# Fitting a minibinder to phosphoribosylpyrophosphate synthetase

Our target was a bacterial phosphoribosylpyrophosphate synthetase, possibly just one domain: MGKYTSLSEAINDLTKKGYTYNFNMKEEFIECAEQNCQLQPDEFNIDEKHRFQEMSDVDNESVLYAISSKDGKIKGLLVNAYGIYADYASFKLVQKLNRPER

Our starting point was an 87-residue helical minibinder: SYERLEREVERYFERFDYENASPRSKRIYRELKKYYRKLKRKGKRSYTFGIVVLNALKNIERAEKTGKKKYADEAEILLKFVASFFN

Modelled complex:
């Protein structure tokens, strides 16, 4: 049950809510290389998690994470894909990102 | 893998019928390609960037196939996000 009907809607709304950093997933951490920062799994919170299914490809689901650092200094977005793109991250990072929403 | 994402993105760039596309979709396509090449030139690997580019390409393709403005609108939003990667 998604709050947003599309990835673009979610990006637009969450950016307005202050999620302005662009996070990239690396093997063991997330980074915002243009802002010269890296966050280990224990250094960030997942504030929102949203799934989007592409209309033409079941294996091509996108997941958007709204993430805040635990030190309170940065908020940003991470986009990942389940299916053929989702198997590269470390166990600890995957466990963090797959945590059920509560 | 990231290489699979790159192949998928590049496949969508190649299959897009640019010559017959609307001026709006052509502009979005050109800007997407510009930013994609810029990221590759810097040697950067970003799933976030790549997935958003791929989604934008899918949306301009849908805009051309359906004629529906909403797909071009969505691609514009995604392009804006892609551009912000370089601020």
């Amino acid at each position: 049950m998604g709050k947003y009907t599309s990835l673009s809607e979610a990006i637009n709304d969450l950016t307005k809510k202050g999620y302005t950093y662009n996070f990239n997933m690396k093997e063991e951490f997330i980074e915002c290389a243009e802002q010269n920062c890296q966050l280990q799994p224990d250094e960030f919170n997942i504030d929102e998690k949203h799934r989007f299914q592409e209309m033409s490809d079941v294996d091509n689901e996108s997941v958007l994470y709204a993430i805040s650092s635990k030190d309170g200094k940065i908020k940003g977005l991470l986009v990942n894909a389940y299916g053929i793109y989702a198997d590269y991250a470390s166990f600890k990072l995957v466990q963090k990102l797959n945590r059920p929403e509560r | 893998s990231y290489e699979r994402l790159e192949r998928e993105v590049e496949r969508y760039f190649e299959r897009f019928d640019y010559e017959n596309a609307s001026p709006r979709s052509k502009r979005i396509y050109r800007e997407l390609k510009k930013y994609y090449r810029k990221l590759k030139r810097k040697g950067k690997r970003s799933y976030t960037f790549g997935i958003v580019v791929l989604n934008a390409l899918k949306n301009i393709e849908r805009a051309e196939k359906t004629g529906k403005k909403k797909y071009a609108d969505e691609a514009e939003i995604l392009l804006k996000f892609v551009a912000s990667f370089f601020n």

Let's begin with the site. On the target, a helix supplied Leu7, Ser8 and Ile11, and a strand supplied Leu77 through Asn80. Around them lay loops carrying Asn22 through Lys26, the acidic Glu54 and Asp57, and Ile84 and Tyr85.

Every structure and outcome here was a computed prediction, untested at the bench. A script chose the binder mutations, and each mutant was compared with the best design so far, which I'll call the template.

## Helix 3 and the loop before it

With glutamine in place of Tyr47, our first mutant came out level in the prediction, so the template stayed. The ring had rested against target Tyr85 and Tyr88; glutamine hydrogen-bonded to the Tyr85 backbone and touched target Ala86, apparently an even trade.

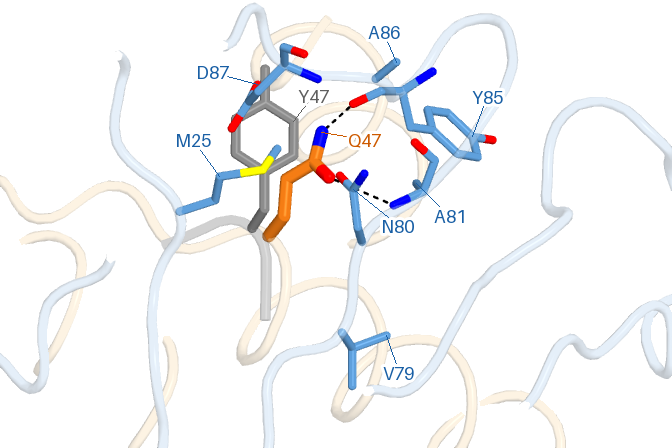
Glutamine (orange) in place of Tyr47 (gray), with target Val79, Tyr85 and Ala86 in blue. Here and below, any dashes link polar atoms that lie close in one sampled model; a bond that most other predictions lack is treated as absent in the text.

Next came phenylalanine in place of Lys42 and leucine in place of Val52, a pair that underperformed in silico. Lys42 had no lasting partner, and Val52 only grazed target Leu7, Ile11 and Val79. The mutant could not be placed reliably on the target, leaving the cause unclear.

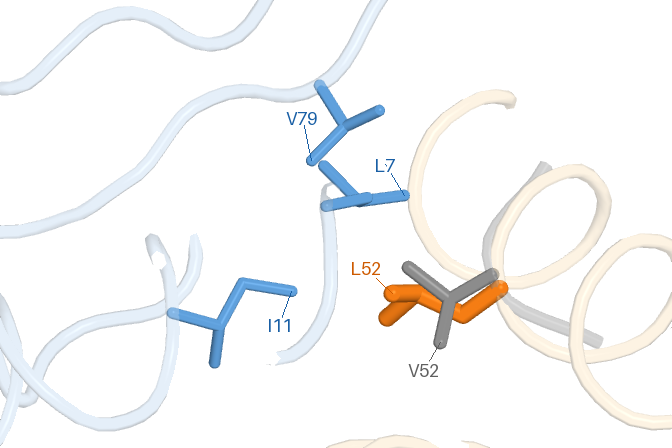
Leucine in place of Val52, near target Leu7, Ile11 and Val79.

Tyrosine in place of Ile51 was predicted to destabilize the complex. Both side chains lay against target Val79, Asn80 and Ala81, but binder Leu5 lost target Tyr85, and binder Tyr47 lost target Tyr88. Perhaps the larger ring nudged the neighbouring surfaces apart.

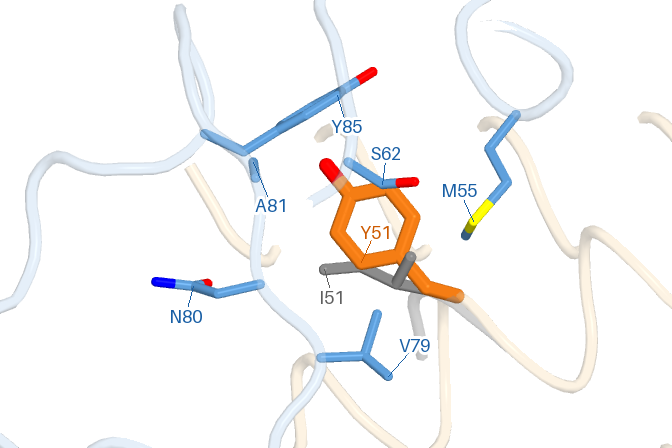
Tyrosine in place of Ile51, with target Val79, Asn80 and Ala81.

Glutamine in place of Arg45, together with histidine in place of Arg62, came out behind in the prediction. Arg45 had merely brushed target Lys26, whereas Arg62 formed a salt bridge with target Glu54 and leaned on Met55. A shorter, mostly neutral histidine might have lost that pairing, though no dependable binding geometry emerged.

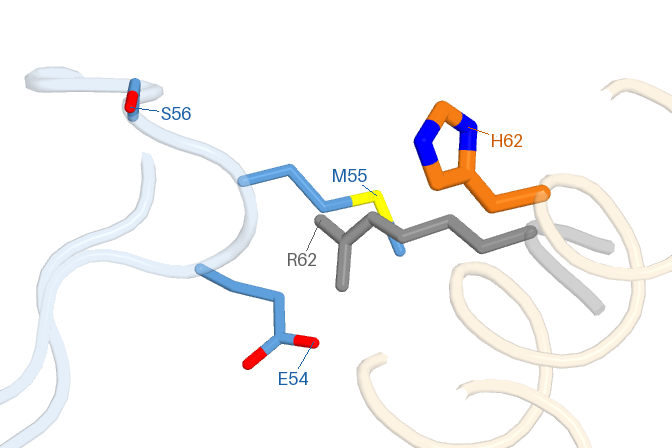
Histidine in place of Arg62, beside target Glu54 and Met55.

Glutamine in place of Asn55 was predicted to be tolerated, and the template was unchanged. Either amide rested on target Leu7, and a new contact between binder Ile77 and target Asn12 brought no evident benefit.

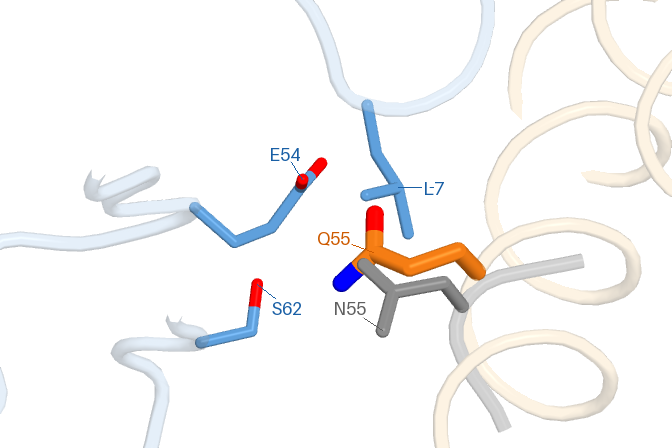
Glutamine in place of Asn55, near target Leu7 and Glu54.

Now take asparagine in place of Thr48, leucine in place of Gly50, glutamate in place of Asn55 and alanine in place of Tyr71. This mutant underperformed in silico. Asn48 preserved the hydrogen bonds to the target backbone at Phe23 and Val79, and positions 50 and 71 stayed out of regular contact. Glu55, however, approached target Glu54, suggesting charge repulsion, and helix 4 lost some packing against target Leu7 and Ser8. No single mutation could be blamed.

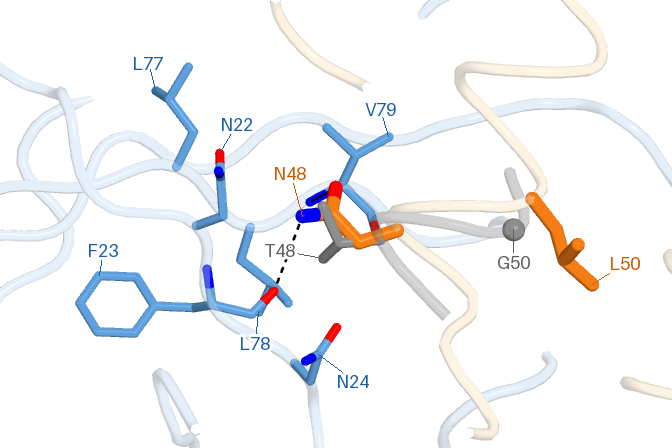
Asparagine in place of Thr48 and leucine in place of Gly50, with target Phe23 and Val79.

## The flanking helices and the central contacts

Phenylalanine in place of Glu8 and threonine in place of Ser84 came out ahead in the prediction, and both entered the template. Glu8 had touched target Tyr85 while sitting near the like-charged Asp57; phenylalanine removed that charge and met target Ile84. Thr84 kept serine's hydrogen bond to target Asn22 and added one involving backbone. Either mutation might have outweighed the packing lost at binder Arg4 and Leu5.

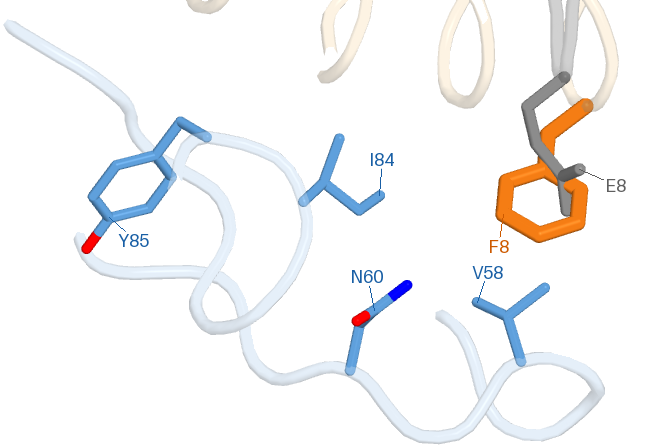
Phenylalanine in place of Glu8, beside target Ile84 and Tyr85.

The next mutant carried alanine in place of Leu5, lysine in place of Tyr12, histidine in place of Arg15 and aspartate in place of Asn55. It fell behind in the prediction. Tyr12's hydrogen bond to target Asp57 disappeared, as did backbone bonds from binder Thr48 and Thr84 to target Val79 and Asn22. New packing on target Tyr85 and a regained salt bridge to Glu54 apparently did not compensate.

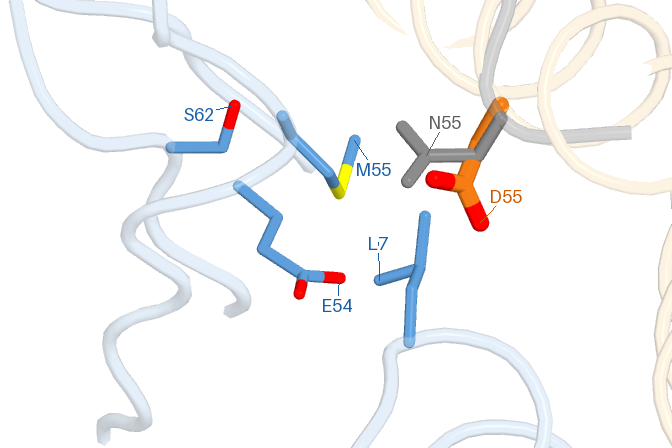
Aspartate in place of Asn55, near target Leu7 and Glu54.

What about threonine in place of Ser46? It was predicted to be severely damaging. This loop serine had hydrogen-bonded to target Asn24, and the mutant found no convincing placement. Threonine retains the hydroxyl, so its extra methyl may have crowded the site or strained the entry into helix 3.

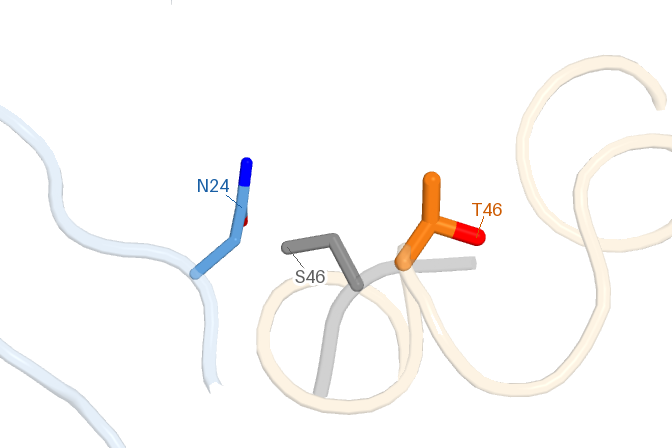
Threonine in place of Ser46, beside target Asn24.

Valine in place of Phe8, asparagine in place of Arg15, leucine in place of Phe81 and histidine in place of Phe85 greatly underperformed in silico. Phe8 had covered target Ile84, Phe81 target Ile11, Asn22 and Leu77, and Phe85 target Asn22. Losing so much nonpolar surface was a plausible cause, although the mutant's orientation remained uncertain.

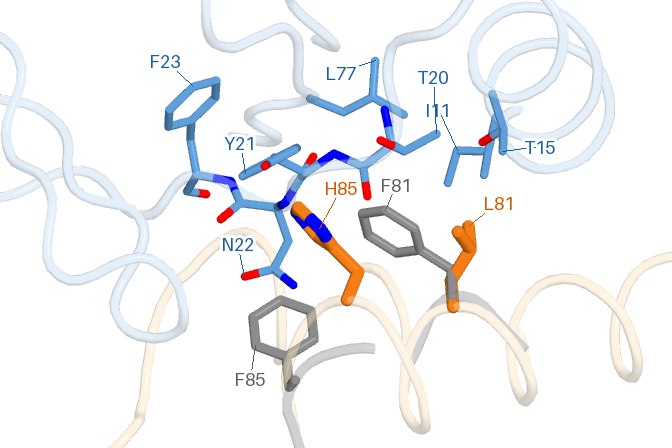
Histidine in place of Phe85 and leucine in place of Phe81, overlaid on the template's pose near target Ile11, Asn22 and Leu77.

Tyrosine in place of Phe8, paired with valine in place of Thr48, was predicted to destabilize the complex sharply. No trustworthy arrangement emerged. Valine matches threonine's shape but lacks a hydroxyl for the target backbone at Phe23 and Val79. That could have explained it, but so might tyrosine's added polarity beside target Ile84.

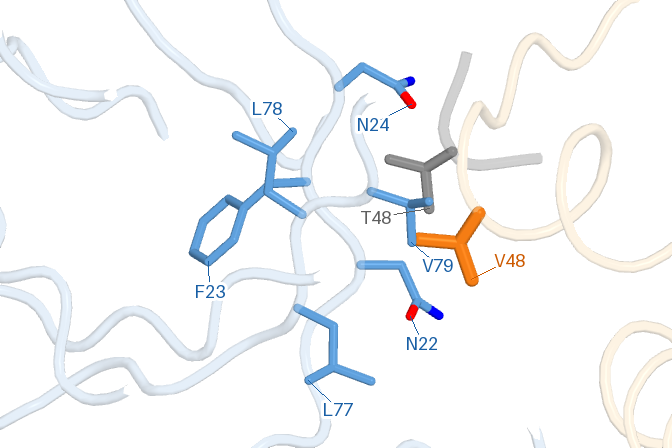
Valine in place of Thr48, with target Phe23 and Val79.

With tryptophan in place of Phe8, leucine in place of Tyr47, lysine in place of Ile51 and serine in place of Leu78, the design came out far behind in the prediction. Positions 8 and 47 had touched target Ile84, Ile51 target Val79 through Ala81, and Leu78 target Leu7 and Ser8. Burying a charge and shrinking a hydrophobic side chain could both have hurt, but there was no reliable complex to inspect.

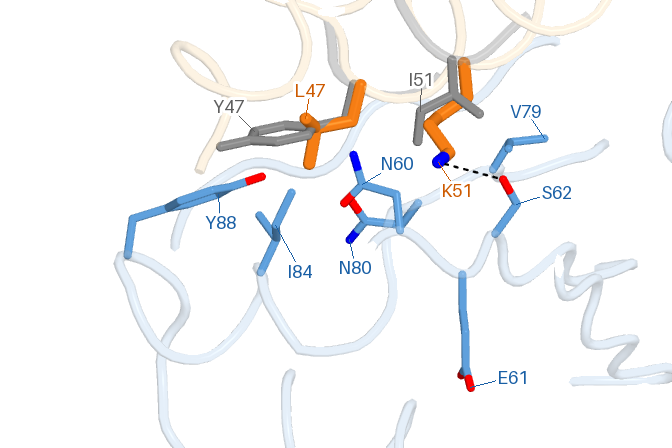
Lysine in place of Ile51 and leucine in place of Tyr47, near target Val79, Asn80 and Ile84.

## Around target Leu7, Ile84 and Val79

Glutamine in place of Asn55 then came up again, and this time it outperformed the template in silico and was kept. Still resting on target Leu7, the longer side chain now reached Glu54 as well. Its value seemed to depend on the background, which by now included Phe8 and Thr84.

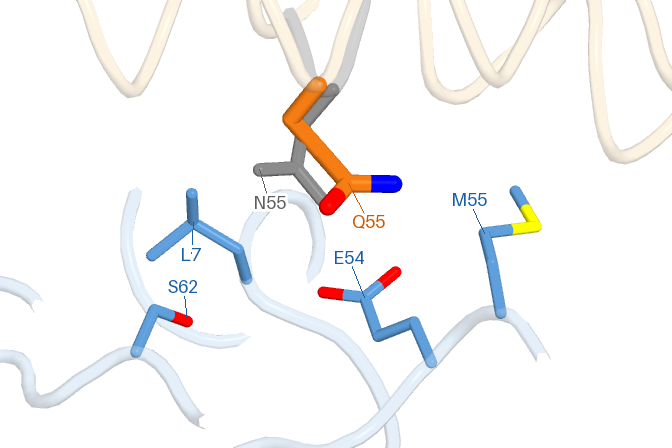
Glutamine in place of Asn55, with target Leu7, Glu54 and Met55.

Methionine in place of Arg4 was predicted to be tolerated, without being adopted. Neither side chain held a consistent contact with the target, which fitted the neutral result.

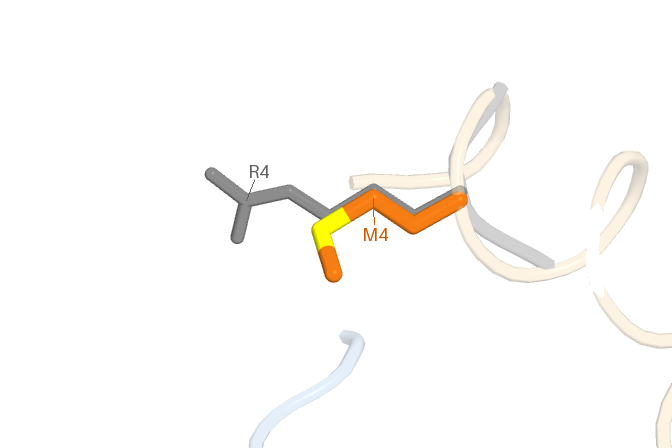
Methionine in place of Arg4, with no target residue close enough to draw.

Then came methionine in place of Arg4, glutamate in place of Tyr12, glutamine in place of Tyr47 and tyrosine in place of Phe81. The set was predicted to be advantageous and became the template. Gln47 lay against target Asn24, Met25 and Tyr85 and hydrogen-bonded to the backbone of Met25 and Val79. Tyr81 preserved the ring's packing while adding a hydrogen bond to target Asn22, and helix 1 gained contacts with target Ile84 and Tyr85. Met4 only skimmed target Ile84, and Glu12 sat near the like-charged target Asp57. Remember that Met4 and Gln47 had each been neutral alone, so the credit belonged to the combination.

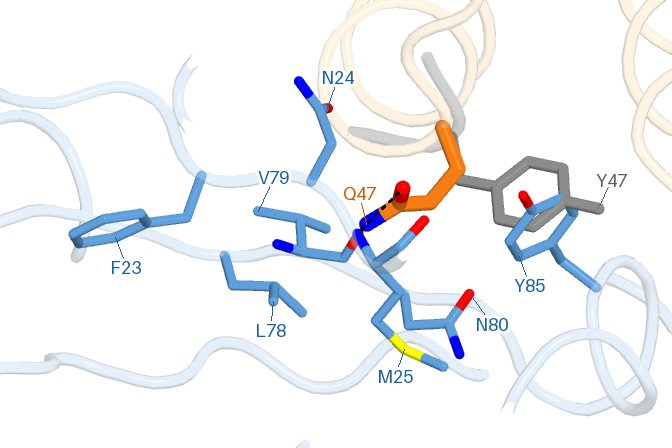
Glutamine in place of Tyr47, among target Asn24, Met25, Val79 and Tyr85.

Alanine in place of Thr48 was predicted to be damaging. Alanine still touched target Val79, but the hydrogen bonds to the Phe23 and Val79 backbone were gone, and binder Gln47 lost target Asn24. Packing alone seemed insufficient here.

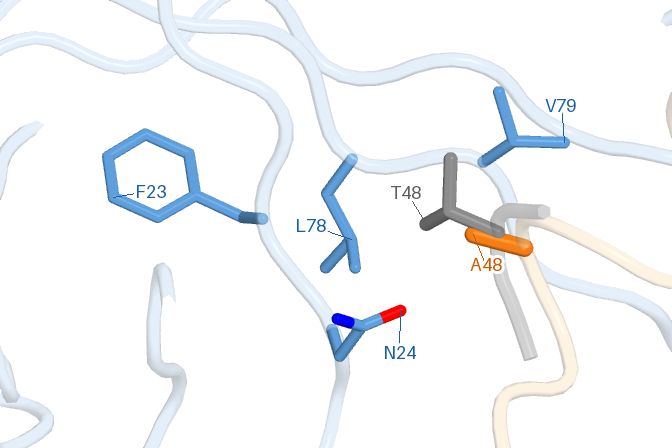
Alanine in place of Thr48, with target Phe23, Asn24 and Val79.

## The whole interface

The best design carried Met4, Phe8, Glu12, Gln47, Gln55, Tyr81 and Thr84. It came out far ahead of the start in the prediction, with a confidently modelled interface.

Here is its sequence: SYEMLERFVEREFERFDYENASPRSKRIYRELKKYYRKLKRKGKRSQTFGIVVLQALKNIERAEKTGKKKYADEAEILLKYVATFFN

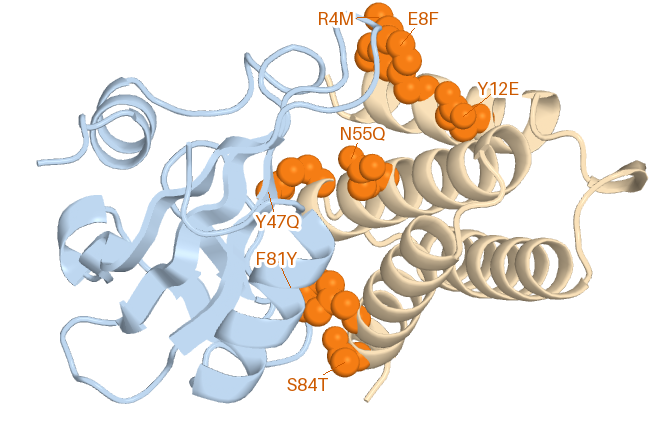
The final complex, with the target pale blue, the binder pale orange and side chains that differ from the start as orange spheres.

So what did this target want? At the centre, the predictions favored small hydrogen-bonding side chains: binder Ser46 for target Asn24, and binder Thr48 for the backbone of target Phe23 and Val79. Glutamines at binder positions 47 and 55, reaching the target backbone and Glu54 respectively, were favored only alongside other mutations.

Around that centre, they favored hydrophobic packing: binder Ile51 on target Val79, Leu78 on target Leu7, and aromatic rings at 8, 81 and 85 against target Ile84, Ile11 and Asn22.

The clearest things to avoid were threonine at 46, alanine at 48 and tyrosine at 51, each disfavored alone. More tentatively, the combined mutations argued against an acid at 55, a charge at 51, replacing Arg62 or stripping away the flanking hydrophobic rings.